The binder covers a surface of the Plasmodium Fam-a protein that comes in two parts. One is a long, largely hydrophobic helix at the start of the target chain. The other is a neighbouring patch of strands, loops and a short helical stretch, where charged side chains sit among nonpolar ones. The binder is a 92-residue minibinder with four helices.

Target sequence: MNKFYIQIVFFLLSISVYVNNKILATEADPGEDTTSKLTLESTPESTPESTPESTPESTPKYLTSEEIYEKNKHLLCTNPEETINAENVMKEAVTHLKSHAADMHTYKLCKTCIDYHMDFHKRKHEDHISGEKIEYMVRDSNKYNEVINELWDPDHPNFLNTGSVKIVRVYNPNLVMIQQRYKKKFGRRQKYFYALAAKVEVSEDTTIIVMTSANINDHNPSNKTYKNEIVKSANSFKTEVDSEDDIKQGKLKKAFVNLAGYIIQKYRAVSVTYIESVSDIQILIT

Starting binder sequence: GLSEDEKKEIRKEADHLELQTLRYIYRLIKNPGDREKFYDDAERAFKQFFKDLKNADDDDGMKNLKKSLKDLGDFFKKLDPDLAPIVDAILN

Modelled complex:
């Protein structure tokens, strides 16, 4: 056995454990200066600036936000009050996502997938999982816009979402309502949810994609009133959607997303932080 | 020398550590000038380590790799002085 090999591996592993624990121990200052860490712009809509610069021989590219908006323009909401209310809900959702991302102390590392440079964290409340955080990095910082387009494009399930996503209403180029269906598991009813989804460019180097479930009448006969425990204004956002027959016949199990989203940051790499807080309240009630 | 399998496993662990180090710098080094300096130092230290790892086929290559490993350790002690006991215990 090569002693030097063992020394190198032990060194790398030991430093990795230390560095990761320090990263995890970093927290937002307790209410001291959240604006400097979580710069929230409540500016008017910004158009995505990036277009794919090259069209090399590579695989199909993800659609830009402009292309997705034009493709779905027939779904534009004609109710100005609903549009304003959706904007206000998602403004609150962004604030909460930033706060959850800065809260490193309540998440515990539970898995590392070194081949993909991914770390998995869970937050527990009493005796159940109340949230998940997934962190991964893309080494090439020039892929910042490509990563954002991948995560925003509903027609391409990404690494973190292997189900299907469908835009059901458009409010503006950066604000939509989606239906997400989870991959069906053997022996269980397929799960789904509706959510508002927004993309916000916080700075040249930071973009947020956030989702939250609101009080949406989807015509599921087993549909019950759900309470968003994180994004309070979502509870007052009421609208309805024309769902597919399988939902209207009660064949799918409704889930409810308190808060989920991505923080995409560019520095010497591209960092993606995914956060999810999902309520299983329908399971507990039924 | 190191076998190709050993080089591959070391490379995988070091690639991961490099990315974690960039995240550490981003999150914990608040001064922008210091952050950029640590980024440059990290890039230089890891690049040399990867180069010497690739060429660690004979006694001279192994000597070079030992040097770049020690320099990588010195980088981490500079990045976070609380790492000094860990680095020294492993690389002595």
């Amino acid at each position: 056995m090569n002693k030097f090999y063992i020394q190198i591996v032990f060194f790398l592993l030991s430093i990795s454990v230390y560095v990761n624990n320090k990263i995890l121990a970093t927290e937002a200052d307790p209410g001291e200066d959240t604006t400097s860490k979580l710069t929230l712009e409540s500016t008017p809509e910004s158009t995505p600036e990036s277009t794919p610069e090259s069209t090399p021989e590579s695989t199909p590219k993800y659609l830009t936000s402009e292309e997705i908006y034009e493709k779905n323009k027939h779904l534009l909401c004609t109710n100005p009050e609903e549009t304003i209310n959706a904007e206000n809900v998602m403004k609150e959702a962004v604030t909460h996502l930033k706060s959850h991302a800065a809260d490193m102390h309540t998440y515990k590392l539970c898995k590392t997938c070194i081949d993909y440079h991914m770390d998995f964290h869970k937050r527990k409340h009493e005796d159940h999982i109340s949230g998940e955080k997934i962190e991964y990095m893309v080494r090439d910082s020039n892929k910042y816009n490509e990563v954002i387009n991948e995560l925003w494009d509903p027609d391409h399930p990404n690494f973190l979402n292997t189900g299907s996503v469908k835009i059901v209403r458009v409010y503006n180029p950066n604000l939509v309502m989606i239906q997400q269906r989870y991959k069906k598991k053997f022996g269980r009813r397929q799960k789904y949810f509706y959510a508002l989804a927004a993309k916000v460019e916080v700075s040249e180097d930071t973009t947020i994609i956030v989702m939250t479930s609101a009080n949406i009448n989807d015509h599921n006969p087993s549909n019950k009133t759900y309470k968003n425990e994180i994004v309070k204004s979502a509870n007052s956002f009421k609208t309805e959607v024309d769902s597919e027959d399988d939902i209207k016949q009660g064949k799918l199990k409704k889930a409810f997303v308190n808060l989920a989203g991505y923080i995409i940051q560019k520095y010497r790499a591209v960092s993606v932080t995914y956060i999810e807080s999902v309520s299983d309240i329908q399971i507990l009630i039924t | 020398g190191l076998s190709e399998d050993e080089k591959k496993e070391i490379r995988k662990e070091a690639d991961h550590l490099e990315l974690q180090t960039l995240r550490y710098i981003y999150r914990l080094i608040k001064n922008p000038g210091d952050r950029e300096k640590f980024y440059d130092d990290a890039e230089r230290a890891f690049k040399q380590f990867f180069k010497d790892l690739k060429n660690a086929d004979d006694d001279d290559g192994m000597k070079n790799l030992k040097k770049s490993l020690k320099d990588l350790g010195d980088f981490f002690k500079k990045l976070d002085p609380d790492l000094a006991p860990i680095v020294d215990a492993i690389l002595n």

All structures and outcomes here are computed predictions of the interface, not measurements. Each mutant is made from the best design so far, called the parent, and is compared with it.

Honestly, the G1L mutant looks like a wash in the prediction. Gly1, in the loop that begins the binder, only grazes target Asn2. Leu1 makes a backbone hydrogen bond to that residue, but its side chain finds nothing to pack against, and farther away binder Leu65 loses contact with target Ile8. A leucine probably has little to offer where it is not buried. The starting design remains the parent.

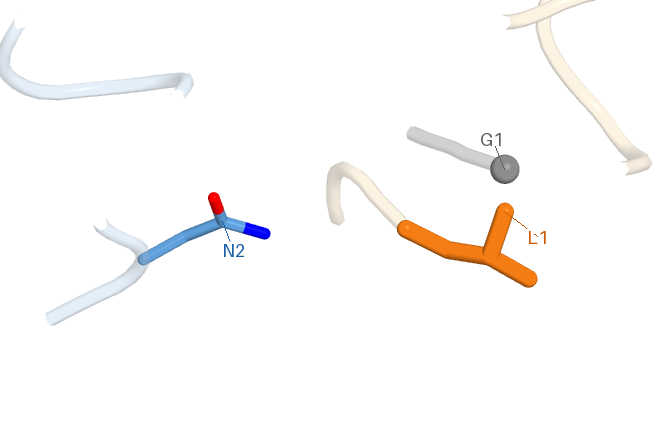
The G1L edit beside target Asn2, with the old side chain in gray, the new one in orange and the target in blue. Only one of the repeated predictions is pictured each time, with dashes for its possible hydrogen bonds; the text follows the consensus of the predictions, so the two can differ.

In comparison to the parent, the binder carrying L65R+K66F shows a large loss of predicted affinity for the target. Both positions lie in binder helix 3, where Leu65 rests against target Phe4 and Ile8, and Lys66 also leans on Phe4. Neither new side chain keeps a steady contact, and the binder adopts a different pose. A charged arginine may be a poor match for this greasy end of the target helix, although its effect cannot be separated from that of K66F. Both edits are dropped.

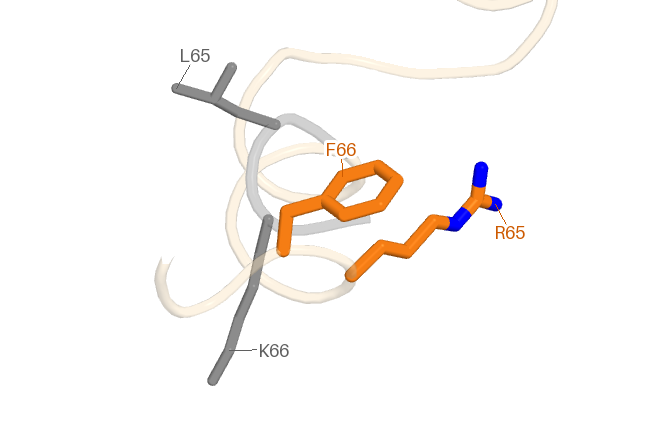
The L65R+K66F edits, with the old binder laid onto the new pose and no target residue near enough to be drawn.

If D80F+D82N is made, binding to the target is predicted to be comparable. Asp80, in the loop before binder helix 4, touches and hydrogen bonds to target Tyr18 and forms a salt bridge with target Lys22. Phe80 replaces these polar links with packing against target Tyr18, Val19 and Lys22, in what may be an even trade. Position 82, in helix 4, only brushes target Tyr18 as either aspartate or asparagine. Among the shifts elsewhere, binder Arg23 exchanges its hydrogen bonds for a salt bridge with target Asp119. The parent is unchanged.

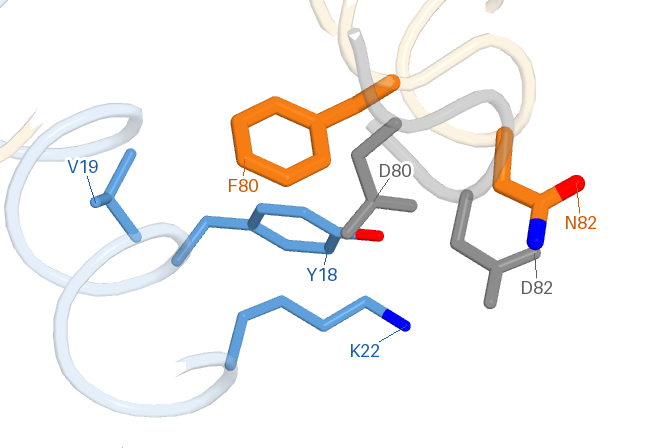
The D80F+D82N edits with target Tyr18, Val19 and Lys22.

In this binder, E13I does not appreciably alter predicted binding. Glu13 in binder helix 1 lies against target Leu12, while Ile13 also reaches target Val9 and Leu13. Nearby, binder His16 gains a hydrogen bond to target His117. A nonpolar side chain seems well suited to this stretch of the target helix, so the contacts do not explain the lack of a gain. The edit is not kept.

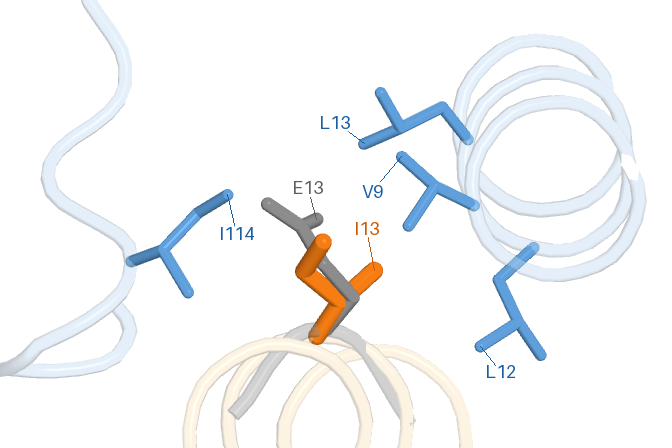
The E13I edit with target Val9, Leu12, Leu13 and Ile114.

The predicted affinity conferred by E13L+Q20V exceeds that of the parent. Binder Leu13 spreads across target Val9, Leu12 and Leu13, where the glutamate met only Leu12. Two turns along helix 1, Gln20 had glancing contacts with target Val19, Asn20, Ile23 and Asp119, whereas the compact Val20 settles against Val19 and Asn20. Binder His16 gains a hydrogen bond to target His117, and binder Arg23 swaps hydrogen bonds to target Tyr136 and Ser271 for a salt bridge with Asp119.

A closer nonpolar fit between the two helices is a plausible cause. Isoleucine at position 13 made the same contacts without benefit, which hints at a role for Val20, but neither edit is tested alone. This mutant becomes the parent.

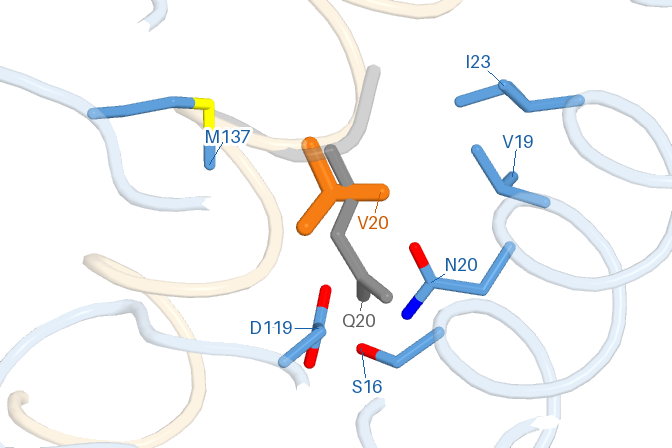
The Q20V edit with target Ser16, Val19, Asn20, Ile23, Asp119 and Met137.

The D40A mutant looks like a step backward for predicted binding. Asp40 in binder helix 2 forms a salt bridge with Arg268 in a target loop, and alanine, short and uncharged, makes no lasting contact. Contacts also shuffle along helix 1, where binder His16 loses its hydrogen bond to target His117. The simplest reading is that the charge pair matters, even with binder Glu36 and Glu43 close by. Asp40 stays.

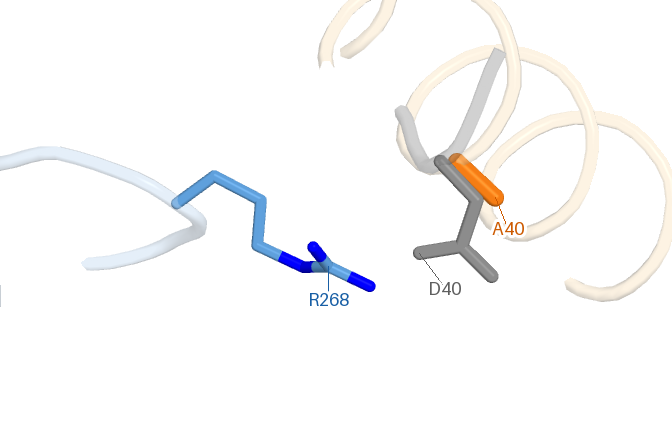
The D40A edit with target Arg268.

Compared with the parent, the binder carrying L22F shows essentially no change in computed affinity. Leu22 in helix 1 sits against target Tyr267 and Arg268, and Phe22 covers the same residues, while binder Tyr39 loses touch with Tyr267. The site apparently has room for a ring but gains little from the added bulk alone. The edit is set aside.

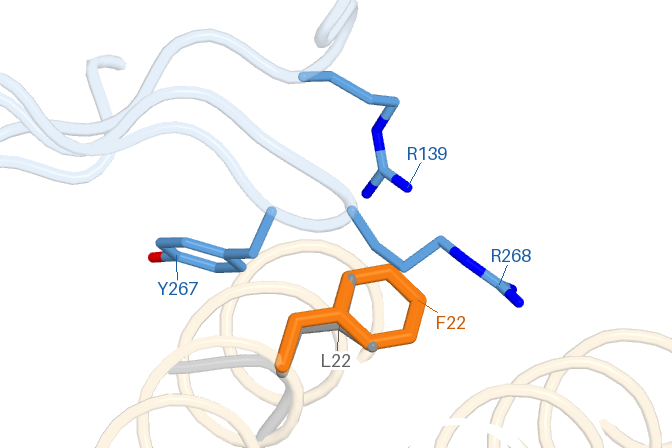
The L22F edit with target Arg139, Tyr267 and Arg268.

If L22F+L65A is made, binding is expected to be about the same as the parent's. Phe22 again lies on target Tyr267 and Arg268. In helix 3, Ala65 still reaches target Phe4 as the leucine did, and new contacts form between binder Leu2 and target Phe4 and between binder Leu69 and target Ile8. Since L22F alone is neutral, position 65 seems to tolerate a small nonpolar residue, perhaps because its neighbours fill in. Neither edit is carried forward.

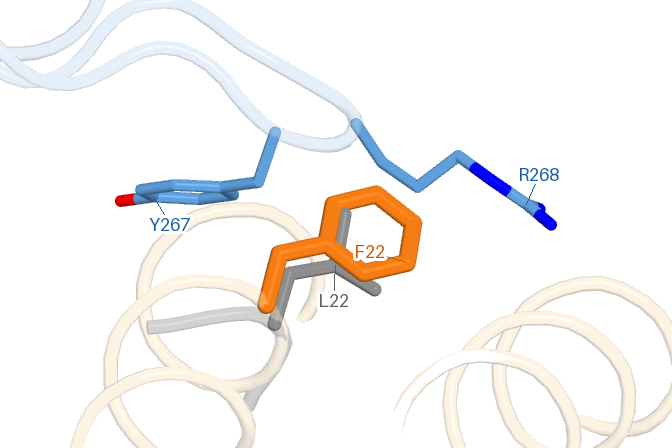
The L22F edit of the L22F+L65A mutant, with target Tyr267 and Arg268.

In this binder, K12E reduces predicted binding. Lys12 in helix 1 lies along target Ile114 and forms a salt bridge with target Asp115. Glu12 loses both interactions and puts a negative charge next to that aspartate, so an attraction probably turns into a repulsion. Binder Arg23 also loses its salt bridge with target Asp119. The parent keeps Lys12.

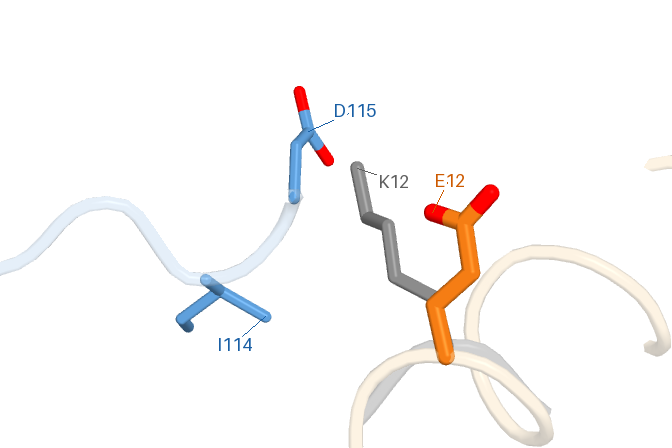
The K12E edit with target Ile114 and Asp115.

The modelled affinity conferred by Y26W+E43D trails that of the parent. Tyr26 in helix 1 contacts target Gln265 and Tyr267, but the bulkier Trp26 holds only Tyr267. In helix 2, Glu43 pairs with target Arg268, while Asp43 has no steady partner, presumably because it is one carbon shorter. The backbone hydrogen bond between binder Asp15 and target Arg139 also disappears. Either edit could be responsible, and both are discarded.

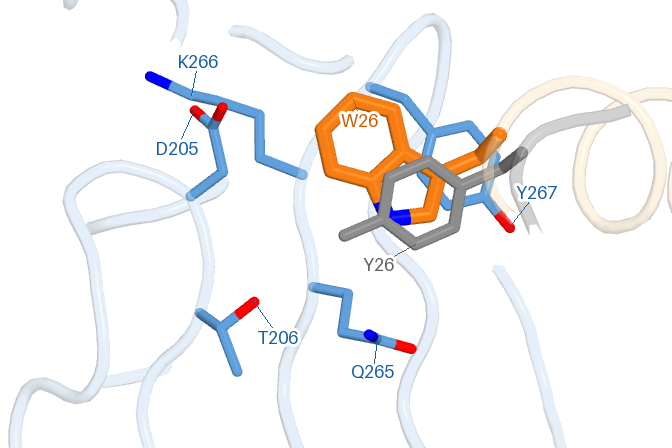
The Y26W edit with target Asp205, Thr206, Gln265, Lys266 and Tyr267.

The Y26M+D80M mutant looks like a setback in the prediction. Met26 keeps the tyrosine's contacts with target Gln265 and Tyr267, though without a flat ring to offer. Met80 gives up the aspartate's hydrogen bond and salt bridge and lies against target Tyr18, Val19 and Lys22. Phenylalanine made that same trade in an earlier mutant with no net cost, so suspicion leans toward Y26M, but the pair does not settle the question. The parent stands.

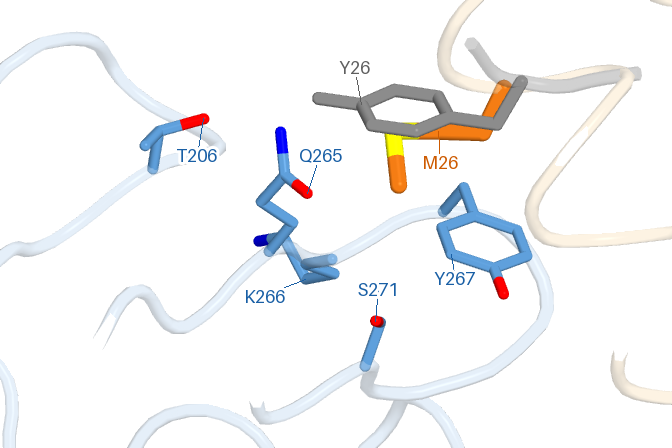
The Y26M edit with target Thr206, Gln265, Lys266, Tyr267 and Ser271.

In comparison to the parent, the binder carrying L28Q+L69F shows a gain in predicted affinity. Leu28 in helix 1 rested on target Lys22 and Ile23, which Gln28 only skims. In helix 3, Leu69 touched target Phe4 and Phe11, and Phe69 extends this to Gln7 and Ile8. Binder Phe76 now meets target Phe11 as well, and binder Leu91 trades its packing against target Gln7 for a backbone hydrogen bond. A larger ring filling the space between the target's phenylalanines is a likely explanation, although L69F is not tested alone. Both edits pass into the new parent.

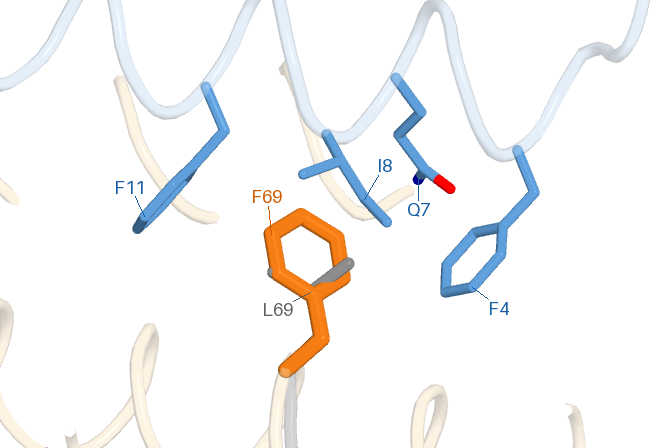
The L69F edit with target Phe4, Gln7, Ile8 and Phe11.

If L22Y is made, binding to the target is predicted to be better. Tyr22 lies against target Tyr267 and Arg268 just as the leucine did, and the changes elsewhere are losses, including the hydrogen bond from binder Arg27 to target Thr273. The contacts therefore do not explain the gain. Because phenylalanine was neutral here, the hydroxyl may suit this partly polar site, but that comparison involves an earlier parent. L22Y is carried forward.

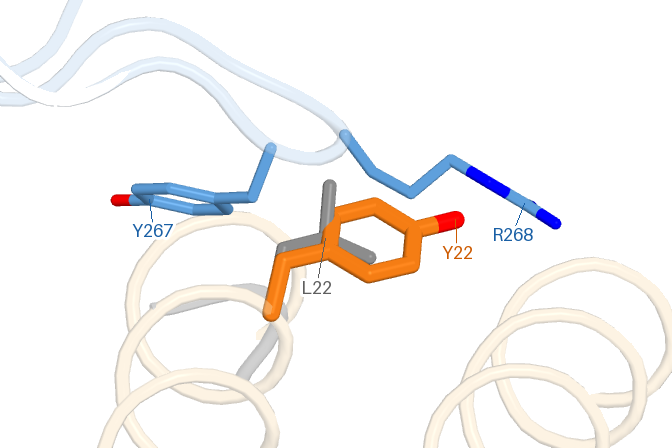
The L22Y edit with target Tyr267 and Arg268.

In this binder, K30M+V87L leaves modelled binding about where it was. Lys30, in the loop after helix 1, has only marginal contact with target Glu27 and Asp29, and Met30 has no stable contact at all. In helix 4, Leu87 keeps the valine's contact with target Phe11 and adds target Ile15. The two effects may each be small, or they may cancel. Neither edit is adopted.

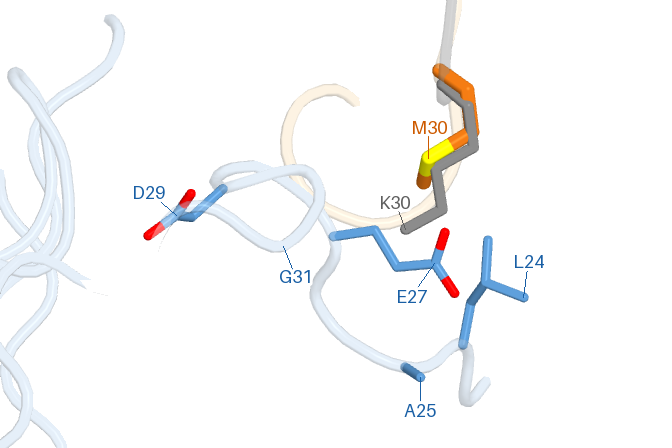
The K30M edit with target Leu24, Ala25, Glu27, Asp29 and Gly31.

The best design overall carries E13L+Q20V+L22Y+L28Q+L69F. It is predicted to bind far better than the starting design, and its interface is modelled with confidence.

Final binder sequence: GLSEDEKKEIRKLADHLELVTYRYIYRQIKNPGDREKFYDDAERAFKQFFKDLKNADDDDGMKNLKKSFKDLGDFFKKLDPDLAPIVDAILN

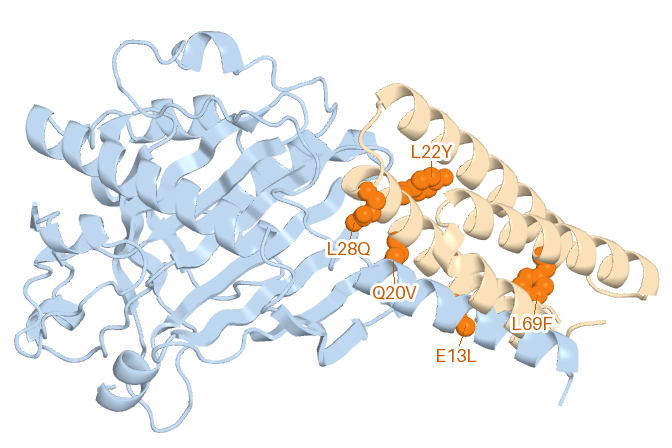
The whole final complex, with the target in pale blue, the binder in pale orange and the side chains that differ from the start as orange spheres.

Along the target's long helix, the predictions favor close nonpolar packing. Binder Ile10, Leu13, Leu17 and Val20 supply it from helix 1, while Phe69, Leu72, Phe76, Val87 and Ile90 gather around target Phe11. The gains here come with aliphatic side chains at positions 13 and 20 and an aromatic one at 69, each introduced as part of a pair of edits. Extra hydrophobic contact is not always rewarded, as the mutants containing E13I, D80F and V87L show. Position 65 accepts alanine, but arginine there together with phenylalanine at 66 is the combination most clearly to avoid.

On the neighbouring patch, the predictions favor complementary charges with enough reach. That means a positive side chain at binder position 12 facing target Asp115, and binder Asp40 and probably the full length of Glu43 facing target Arg268. Binder Asp15 and Glu18 also pair with target Arg139, and binder Arg23 and Arg27 with target Glu135, though no mutant tests them. Beside target Tyr267, tyrosine fares best of the residues tried at binder position 22 and is the safest choice at 26, where both replacements belong to mutants with weaker predicted binding. The changes to avoid on this patch are those that reverse or remove a paired charge, and possibly those that shorten its side chain.